Interviewer: The target is a beta-lactamase from an unclassified Sulfurovum: MATLQEAIDAFNNNELELSFKLFHELKSTNDADVLFYIGLHYKEGYGTAVDMDNALYYWKKANNKGSLDAKYRLLEITQTTSQCCKN

The starting antibody Fv, numbered sequentially along each chain, is: VH: EVKLLESGGGLVKPGGSLKLSCTASGIKFKNFAMSWVRQIPEKRLEWVASIGDSGIAFYPDSVAGRFTISRDNVRNILYLQMSSLRSEDTALYYCARIYRLEYWGQGTLVTVSS VL: DIVMTQAAFSNPVTLGTSASISCRSTKSLVDSEGNNYLYWYLQKPGQSPQLLIYQNSKRFSGVPNRFSSSGSGTDFTLRISRVEAEDVGVYYCAQLLQIPVTFGGGTKLEIK

In silico complex, binder last:
Amino acid sequence: MATLQEAIDAFNNNELELSFKLFHELKSTNDADVLFYIGLHYKEGYGTAVDMDNALYYWKKANNKGSLDAKYRLLEITQTTSQCCKN
Amino acid sequence: EVKLLESGGGLVKPGGSLKLSCTASGIKFKNFAMSWVRQIPEKRLEWVASIGDSGIAFYPDSVAGRFTISRDNVRNILYLQMSSLRSEDTALYYCARIYRLEYWGQGTLVTVSS
Amino acid sequence: DIVMTQAAFSNPVTLGTSASISCRSTKSLVDSEGNNYLYWYLQKPGQSPQLLIYQNSKRFSGVPNRFSSSGSGTDFTLRISRVEAEDVGVYYCAQLLQIPVTFGGGTKLEIK
């Protein structure tokens, strides 16, 4: 099983098919950072098709596990949606 | 390897303005929120600004209305525009990846004195 | 704002012995899901801060297992077993539960 740092290194080196594979191998750990990065891959289409429903699903799970990255991503989405709806 | 490099610090008089820059490499900069944290040497660290990947910014009351954080996701540069500077703003200013604060630059010194 | 409090100095320690650094917050750092938002940083002489412990219990990548953190709610302790010369520096606790993010004043660890 790859480490979290190995998956992050693949991500930062733009090896996006590999990074997606490595983060998915780590999914069973329920690590908040792993879940955050999976959501990011779905949001951007890194190593997978863009899928905002999966992005939100994984970010909500990451937030429930204490991911601050996910928390602030969800807050930004809420503010953008509120701004859009109010306009 | 993630590298964050701050620049733009210097000496400025009270009431003056200064713009700090931070270049980022080794990270998909546009995908992460970024922050500025300052430190008076051998004293408390203080968070001063954060900006999300969508451009939404957050500030503590101590700098709200005087500091503006911004980002250039094409060049991978984080900025801090400081205005109405006060002597208590004198500090070493670090650029950091927000939310876990796990990547920090070396800091750029801002001195505000008469 | 959540105030984080640390003593400015620890007792100087002998190499190879254990050290403890305390931190207190004015509000519980545990959210409704049970996640703890207490973080520990080390600033070695002449360097920027580096993350040691996140969520009170998790060691950041590359941090030796002789570093651990315990406590709950508002009272926290960083423990360093078998202190080495490279552990010299200032240890900061921080809360990342809410904005504004706040740091303790730092505790300086010295070797006898």

Designer: Every structure and binding effect here is a model's prediction, with nothing measured.

Interviewer: The first candidate is light-chain Y54→H, at a framework tyrosine that grazes target D31 and D33. Is the predicted effect on affinity positive, negative, or null?

Designer: Null. Histidine makes no lasting target contact, and there is probably little to lose here. The starting design remains the incumbent.

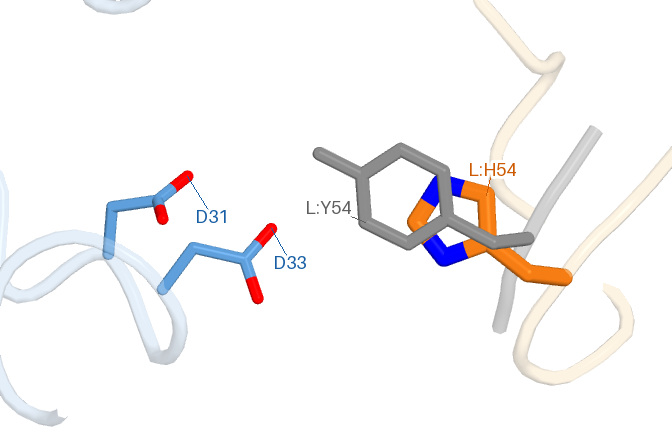
Light-chain Y54→H beside target D31 and D33, with the old side chain gray, the new one orange and target residues blue. Only one of the repeated predictions is pictured each time, with dashes for its possible hydrogen bonds; a bond that most other predictions lack is treated as absent in the text.

Interviewer: In CDR-L3, light-chain L97 only brushes target K71. How does L97→W affect the computed favourability of binding?

Designer: It goes up. Tryptophan rests against target K71 and its backbone hydrogen-bonds to target Y72, although light-chain L96 loses target L68. The larger ring plausibly reaches surface that leucine cannot. This candidate becomes the incumbent.

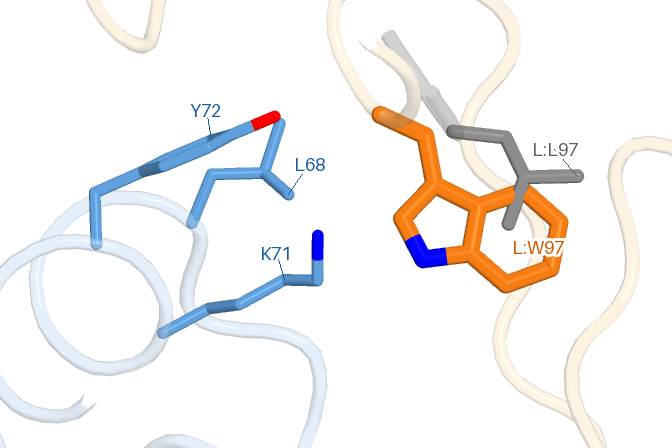
Light-chain L97→W with target L68, K71 and Y72.

Interviewer: Heavy-chain Y99, in CDR-H3, lies against target L68, D69 and Y72. Is Y99→F predicted to bind more tightly or more loosely than the incumbent?

Designer: Neither. Phenylalanine keeps those contacts, suggesting that the ring suffices in this setting. Tyrosine stays.

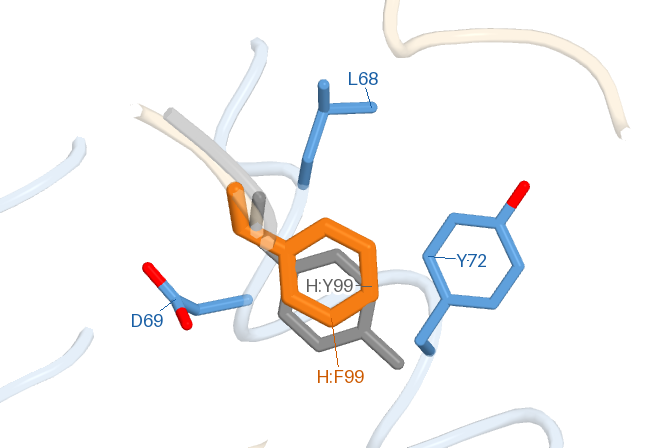
Heavy-chain Y99→F with target L68, D69 and Y72.

Interviewer: Evaluate heavy-chain F32→Y, where a CDR-H1 phenylalanine meets target F11 and Y37.

Designer: Predicted affinity increases. Tyrosine keeps target F11, touches target N12, and hydrogen-bonds to target N12 and Y37. Nearby, heavy-chain I27 and the heavy-chain K28 backbone also engage target N12, while heavy-chain N31 gains target F11. The hydroxyl seems to satisfy the polar rim of an aromatic patch and settle the loop. The swap is kept.

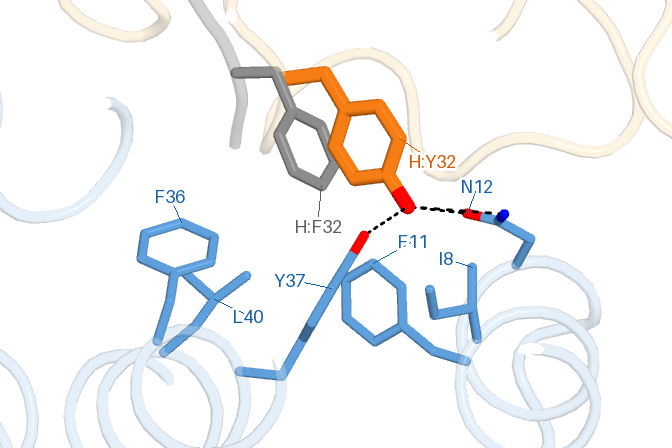
Heavy-chain F32→Y with target residues including F11, N12 and Y37.

Interviewer: Heavy-chain R97, in CDR-H3, forms a salt bridge with target D69. Should I prioritize R97→Q?

Designer: There is no particular reason to; predicted binding is about the same. Glutamine has no stable target contact, so the bridge may add little net benefit, perhaps because pairing charges means stripping water from them. Arginine stays.

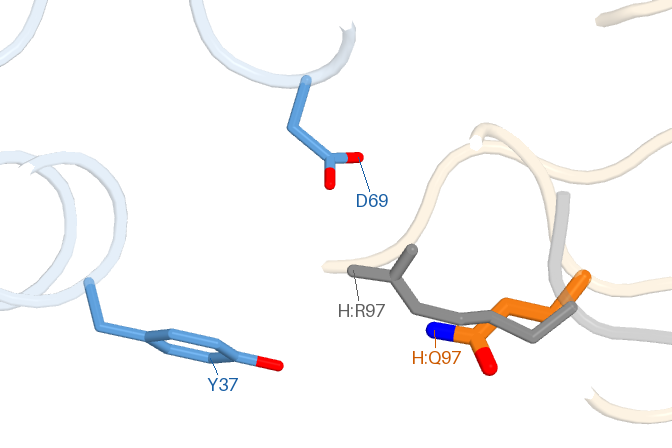
Heavy-chain R97→Q with target Y37 and D69.

Interviewer: Light-chain Y37, in CDR-L1, covers target G66 and L68. Is the modelled effect of Y37→F positive, negative, or null?

Designer: Null. Phenylalanine covers the same residues, so the hydroxyl looks dispensable against this nonpolar spot. The incumbent stands.

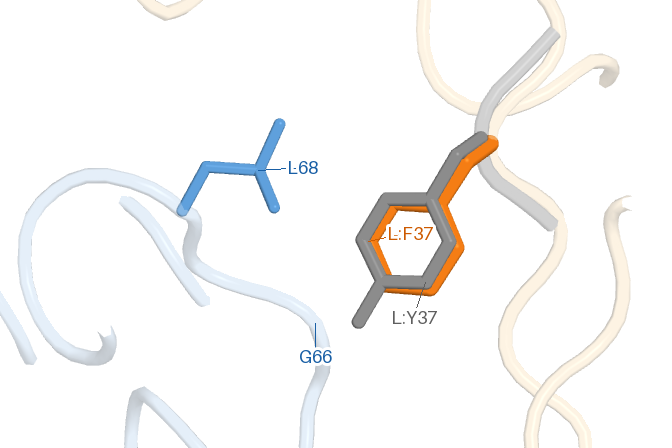
Light-chain Y37→F with target G66 and L68.

Interviewer: Heavy-chain I56, in CDR-H2, leans on target E76. What does I56→Y do to the computed favourability of binding?

Designer: It is essentially unaffected. Tyrosine reaches target Q79 as well as E76, but touching flexible polar side chains may be worth little. Isoleucine stays.

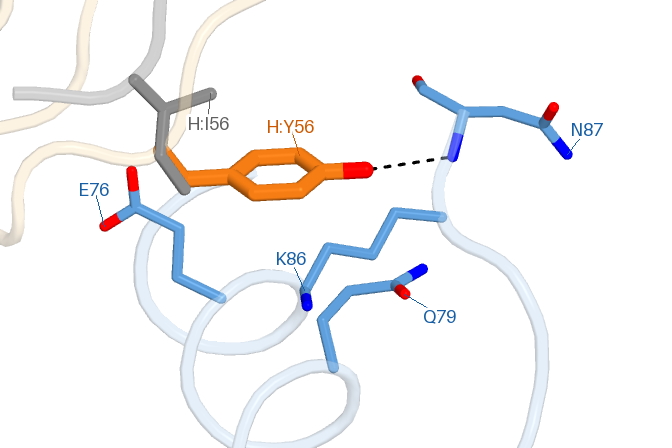
Heavy-chain I56→Y with target residues including E76 and Q79.

Interviewer: In the incumbent, light-chain Y54 now skims target L4, D31 and D33. On this background, is Y54→H expected to bind more tightly or more loosely?

Designer: More tightly, and it joins the incumbent. Histidine only grazes target D33, which does not explain the gain. The swap is neutral without light-chain W97 and heavy-chain Y32, so its value may depend on context, or reflect variation between predictions.

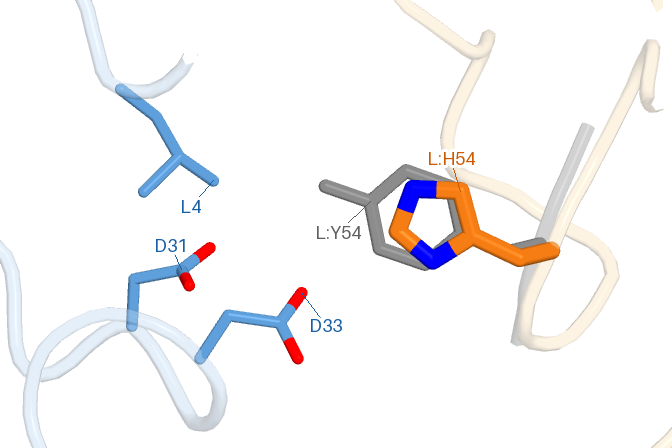
Light-chain Y54→H with target L4, D31 and D33.

Interviewer: Heavy-chain N31, in CDR-H1, nestles against target F11, L40 and Y46. It hydrogen-bonds to target E44 and Y46, and through its backbone to target R73. Evaluate N31→K.

Designer: Predicted affinity drops sharply. Lysine keeps the backbone bond and forms a salt bridge with target E44, but loses target F11, L40 and Y46. A charge pair apparently cannot replace the close fit of a short amide. Asparagine stays.

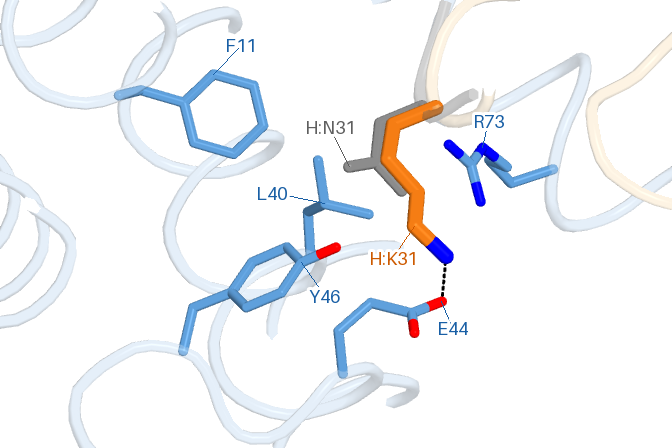
Heavy-chain N31→K with target F11, L40, E44, Y46 and R73.

Interviewer: Heavy-chain Y99 still lies against target L68, D69 and Y72. Should I prioritize Y99→F on the present incumbent?

Designer: No; predicted binding falls, so tyrosine stays. The ring keeps its contacts, but heavy-chain F58 loses target Y72. Given the earlier neutral result, any role for the hydroxyl seems indirect and dependent on the surrounding design.

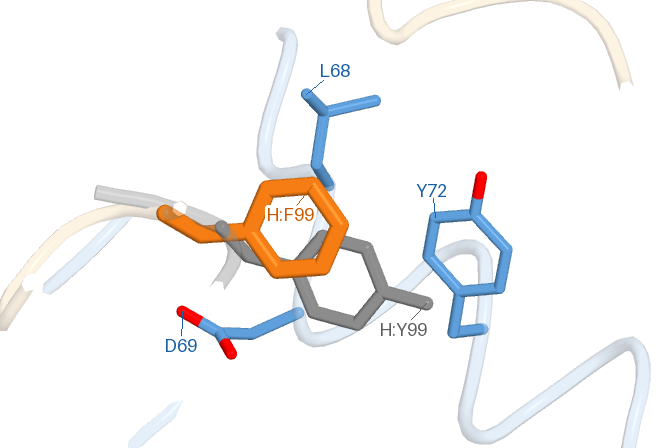
Heavy-chain Y99→F beside target L68, D69 and Y72.

Interviewer: Heavy-chain I27, in CDR-H1, touches target N12. Is the predicted effect of I27→V positive, negative, or null?

Designer: Null. Valine preserves that contact, so isoleucine's extra carbon appears unnecessary. The incumbent is unchanged.

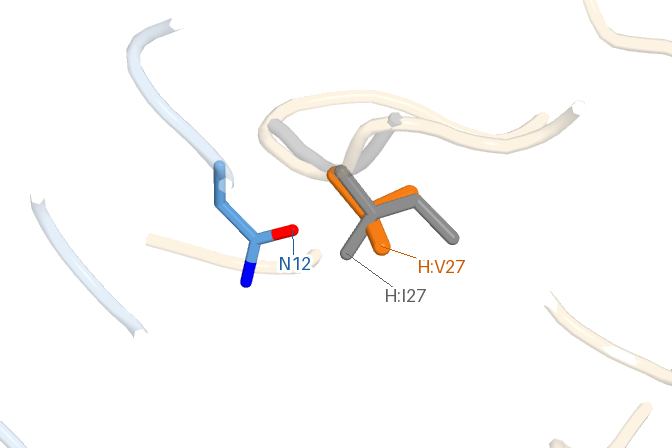
Heavy-chain I27→V with target N12.

Interviewer: Back to heavy-chain R97 and its salt bridge with target D69. How does R97→W affect the computed favourability of binding?

Designer: It goes down. Tryptophan loses the bridge and only brushes target Y37. Heavy-chain Y99 gains a hydrogen bond to target E76 and light-chain L96 regains target L68, but heavy-chain R100 loses its packing against target D33. Since glutamine gives up the bridge harmlessly, the likelier problem is a bulky ring disturbing the loop. Arginine stays.

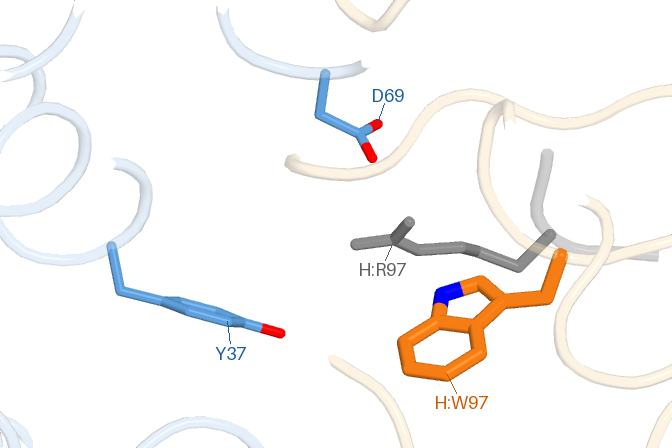
Heavy-chain R97→W with target Y37 and D69.

Interviewer: Light-chain I99, in CDR-L3, just reaches target Y72. Is I99→Y predicted to bind more tightly or more loosely?

Designer: About as well as the incumbent. Tyrosine sits more fully against target Y72, but that added contact brings no evident benefit. Isoleucine stays.

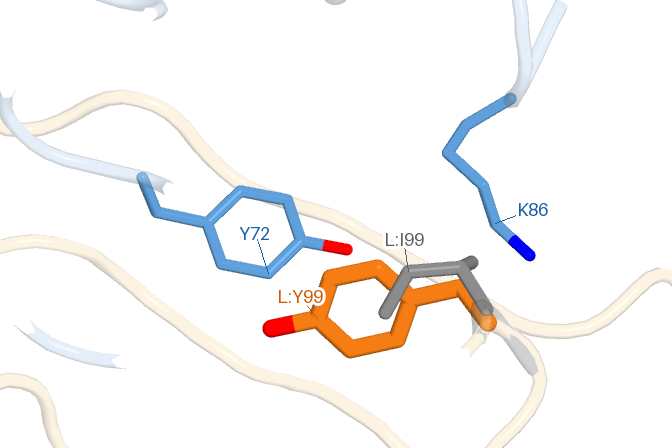
Light-chain I99→Y with target Y72 and K86.

Interviewer: Evaluate heavy-chain I27→R, replacing the isoleucine that rests on target N12.

Designer: Predicted affinity decreases. Arginine instead touches target N14 and hydrogen-bonds to the backbone of target N13. Meanwhile, heavy-chain K28 loses its backbone bond to target N12 and its packing against target L16 and Y46. The long, charged side chain seems to displace its neighbour, which compact valine does not. The swap is dropped.

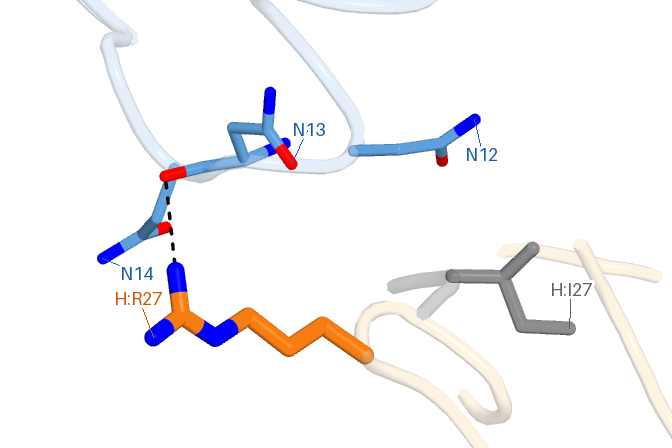
Heavy-chain I27→R with target N12, N13 and N14.

Interviewer: Heavy-chain N31 still sits against target F11, L40 and Y46, with hydrogen bonds to target E44, Y46 and R73. Should I prioritize N31→F?

Designer: No; predicted binding falls steeply. Phenylalanine touches target F11, L40, E44 and Y46 and keeps the backbone bond to target R73, but the side-chain hydrogen bonds vanish. Heavy-chain K28 also loses target L16, and light-chain W97 loses a backbone bond to target K71. Taken with lysine, this suggests the site needs compact packing and hydrogen bonding together. Asparagine stays.

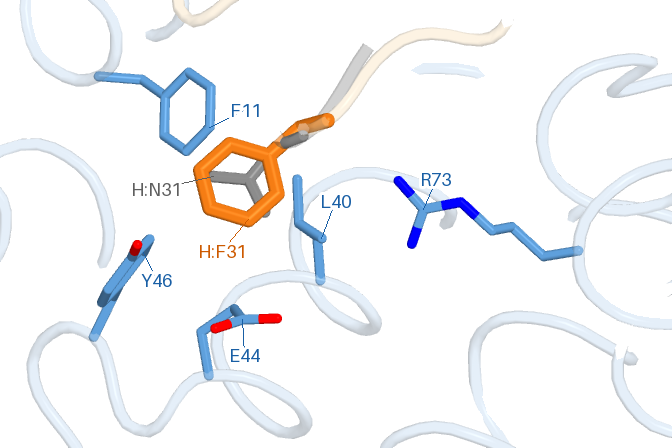
Heavy-chain N31→F with target F11, L40, E44, Y46 and R73.

Interviewer: Heavy-chain F58, in CDR-H2, rests against target Y72. Is the modelled effect of F58→Y positive, negative, or null?

Designer: Positive. Tyrosine keeps that contact and hydrogen-bonds to target E76, which heavy-chain S54 now also presses against. Light-chain W97 loses its backbone bond to target Y72, but pairing a hydroxyl with a carboxylate plausibly outweighs that. This candidate becomes the incumbent.

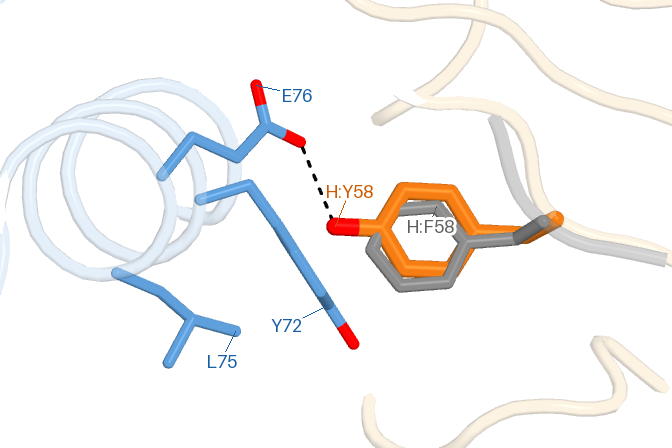
Heavy-chain F58→Y with target Y72, L75 and E76.

Interviewer: Which design is best overall?

Designer: The one combining light-chain Y54→H and L97→W with heavy-chain F32→Y and F58→Y. It is predicted to bind far better than the start, with a confidently modelled interface. Its sequence is: VH: EVKLLESGGGLVKPGGSLKLSCTASGIKFKNYAMSWVRQIPEKRLEWVASIGDSGIAYYPDSVAGRFTISRDNVRNILYLQMSSLRSEDTALYYCARIYRLEYWGQGTLVTVSS VL: DIVMTQAAFSNPVTLGTSASISCRSTKSLVDSEGNNYLYWYLQKPGQSPQLLIHQNSKRFSGVPNRFSSSGSGTDFTLRISRVEAEDVGVYYCAQLWQIPVTFGGGTKLEIK

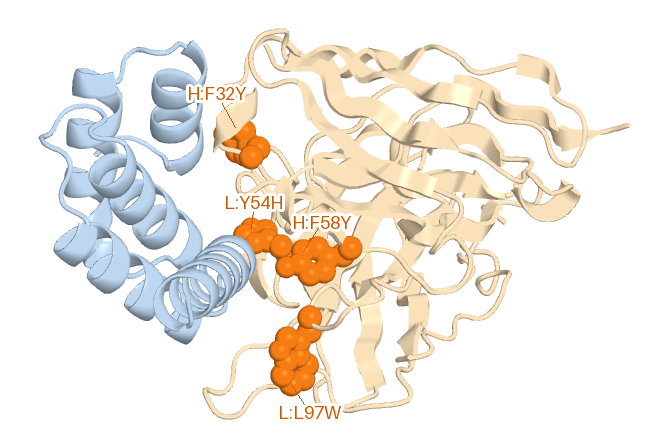
The whole final complex, with the target pale blue, the binder pale orange and side chains that differ from the start as orange spheres.

Interviewer: What does this target want from a binder?

Designer: The predictions favor rings that keep their packing while offering a hydroxyl to a nearby partner: heavy-chain Y32 at target F11, N12 and Y37, and heavy-chain Y58 at target Y72 and E76. They also favor a large ring at light-chain 97 near target K71, and tyrosine at heavy-chain 99 against target L68, D69 and Y72. Light-chain H54 helps only on the later background, for unclear reasons.

The strongest predicted preference is for asparagine at heavy-chain 31, a small amide bonding to target E44 and Y46; lysine and phenylalanine both cost heavily. Heavy-chain 27 suits a compact branched side chain rather than arginine, and heavy-chain 97 accepts arginine or glutamine but disfavors tryptophan. Extra contact alone, as with tyrosine at heavy-chain 56 or light-chain 99, brings no predicted gain.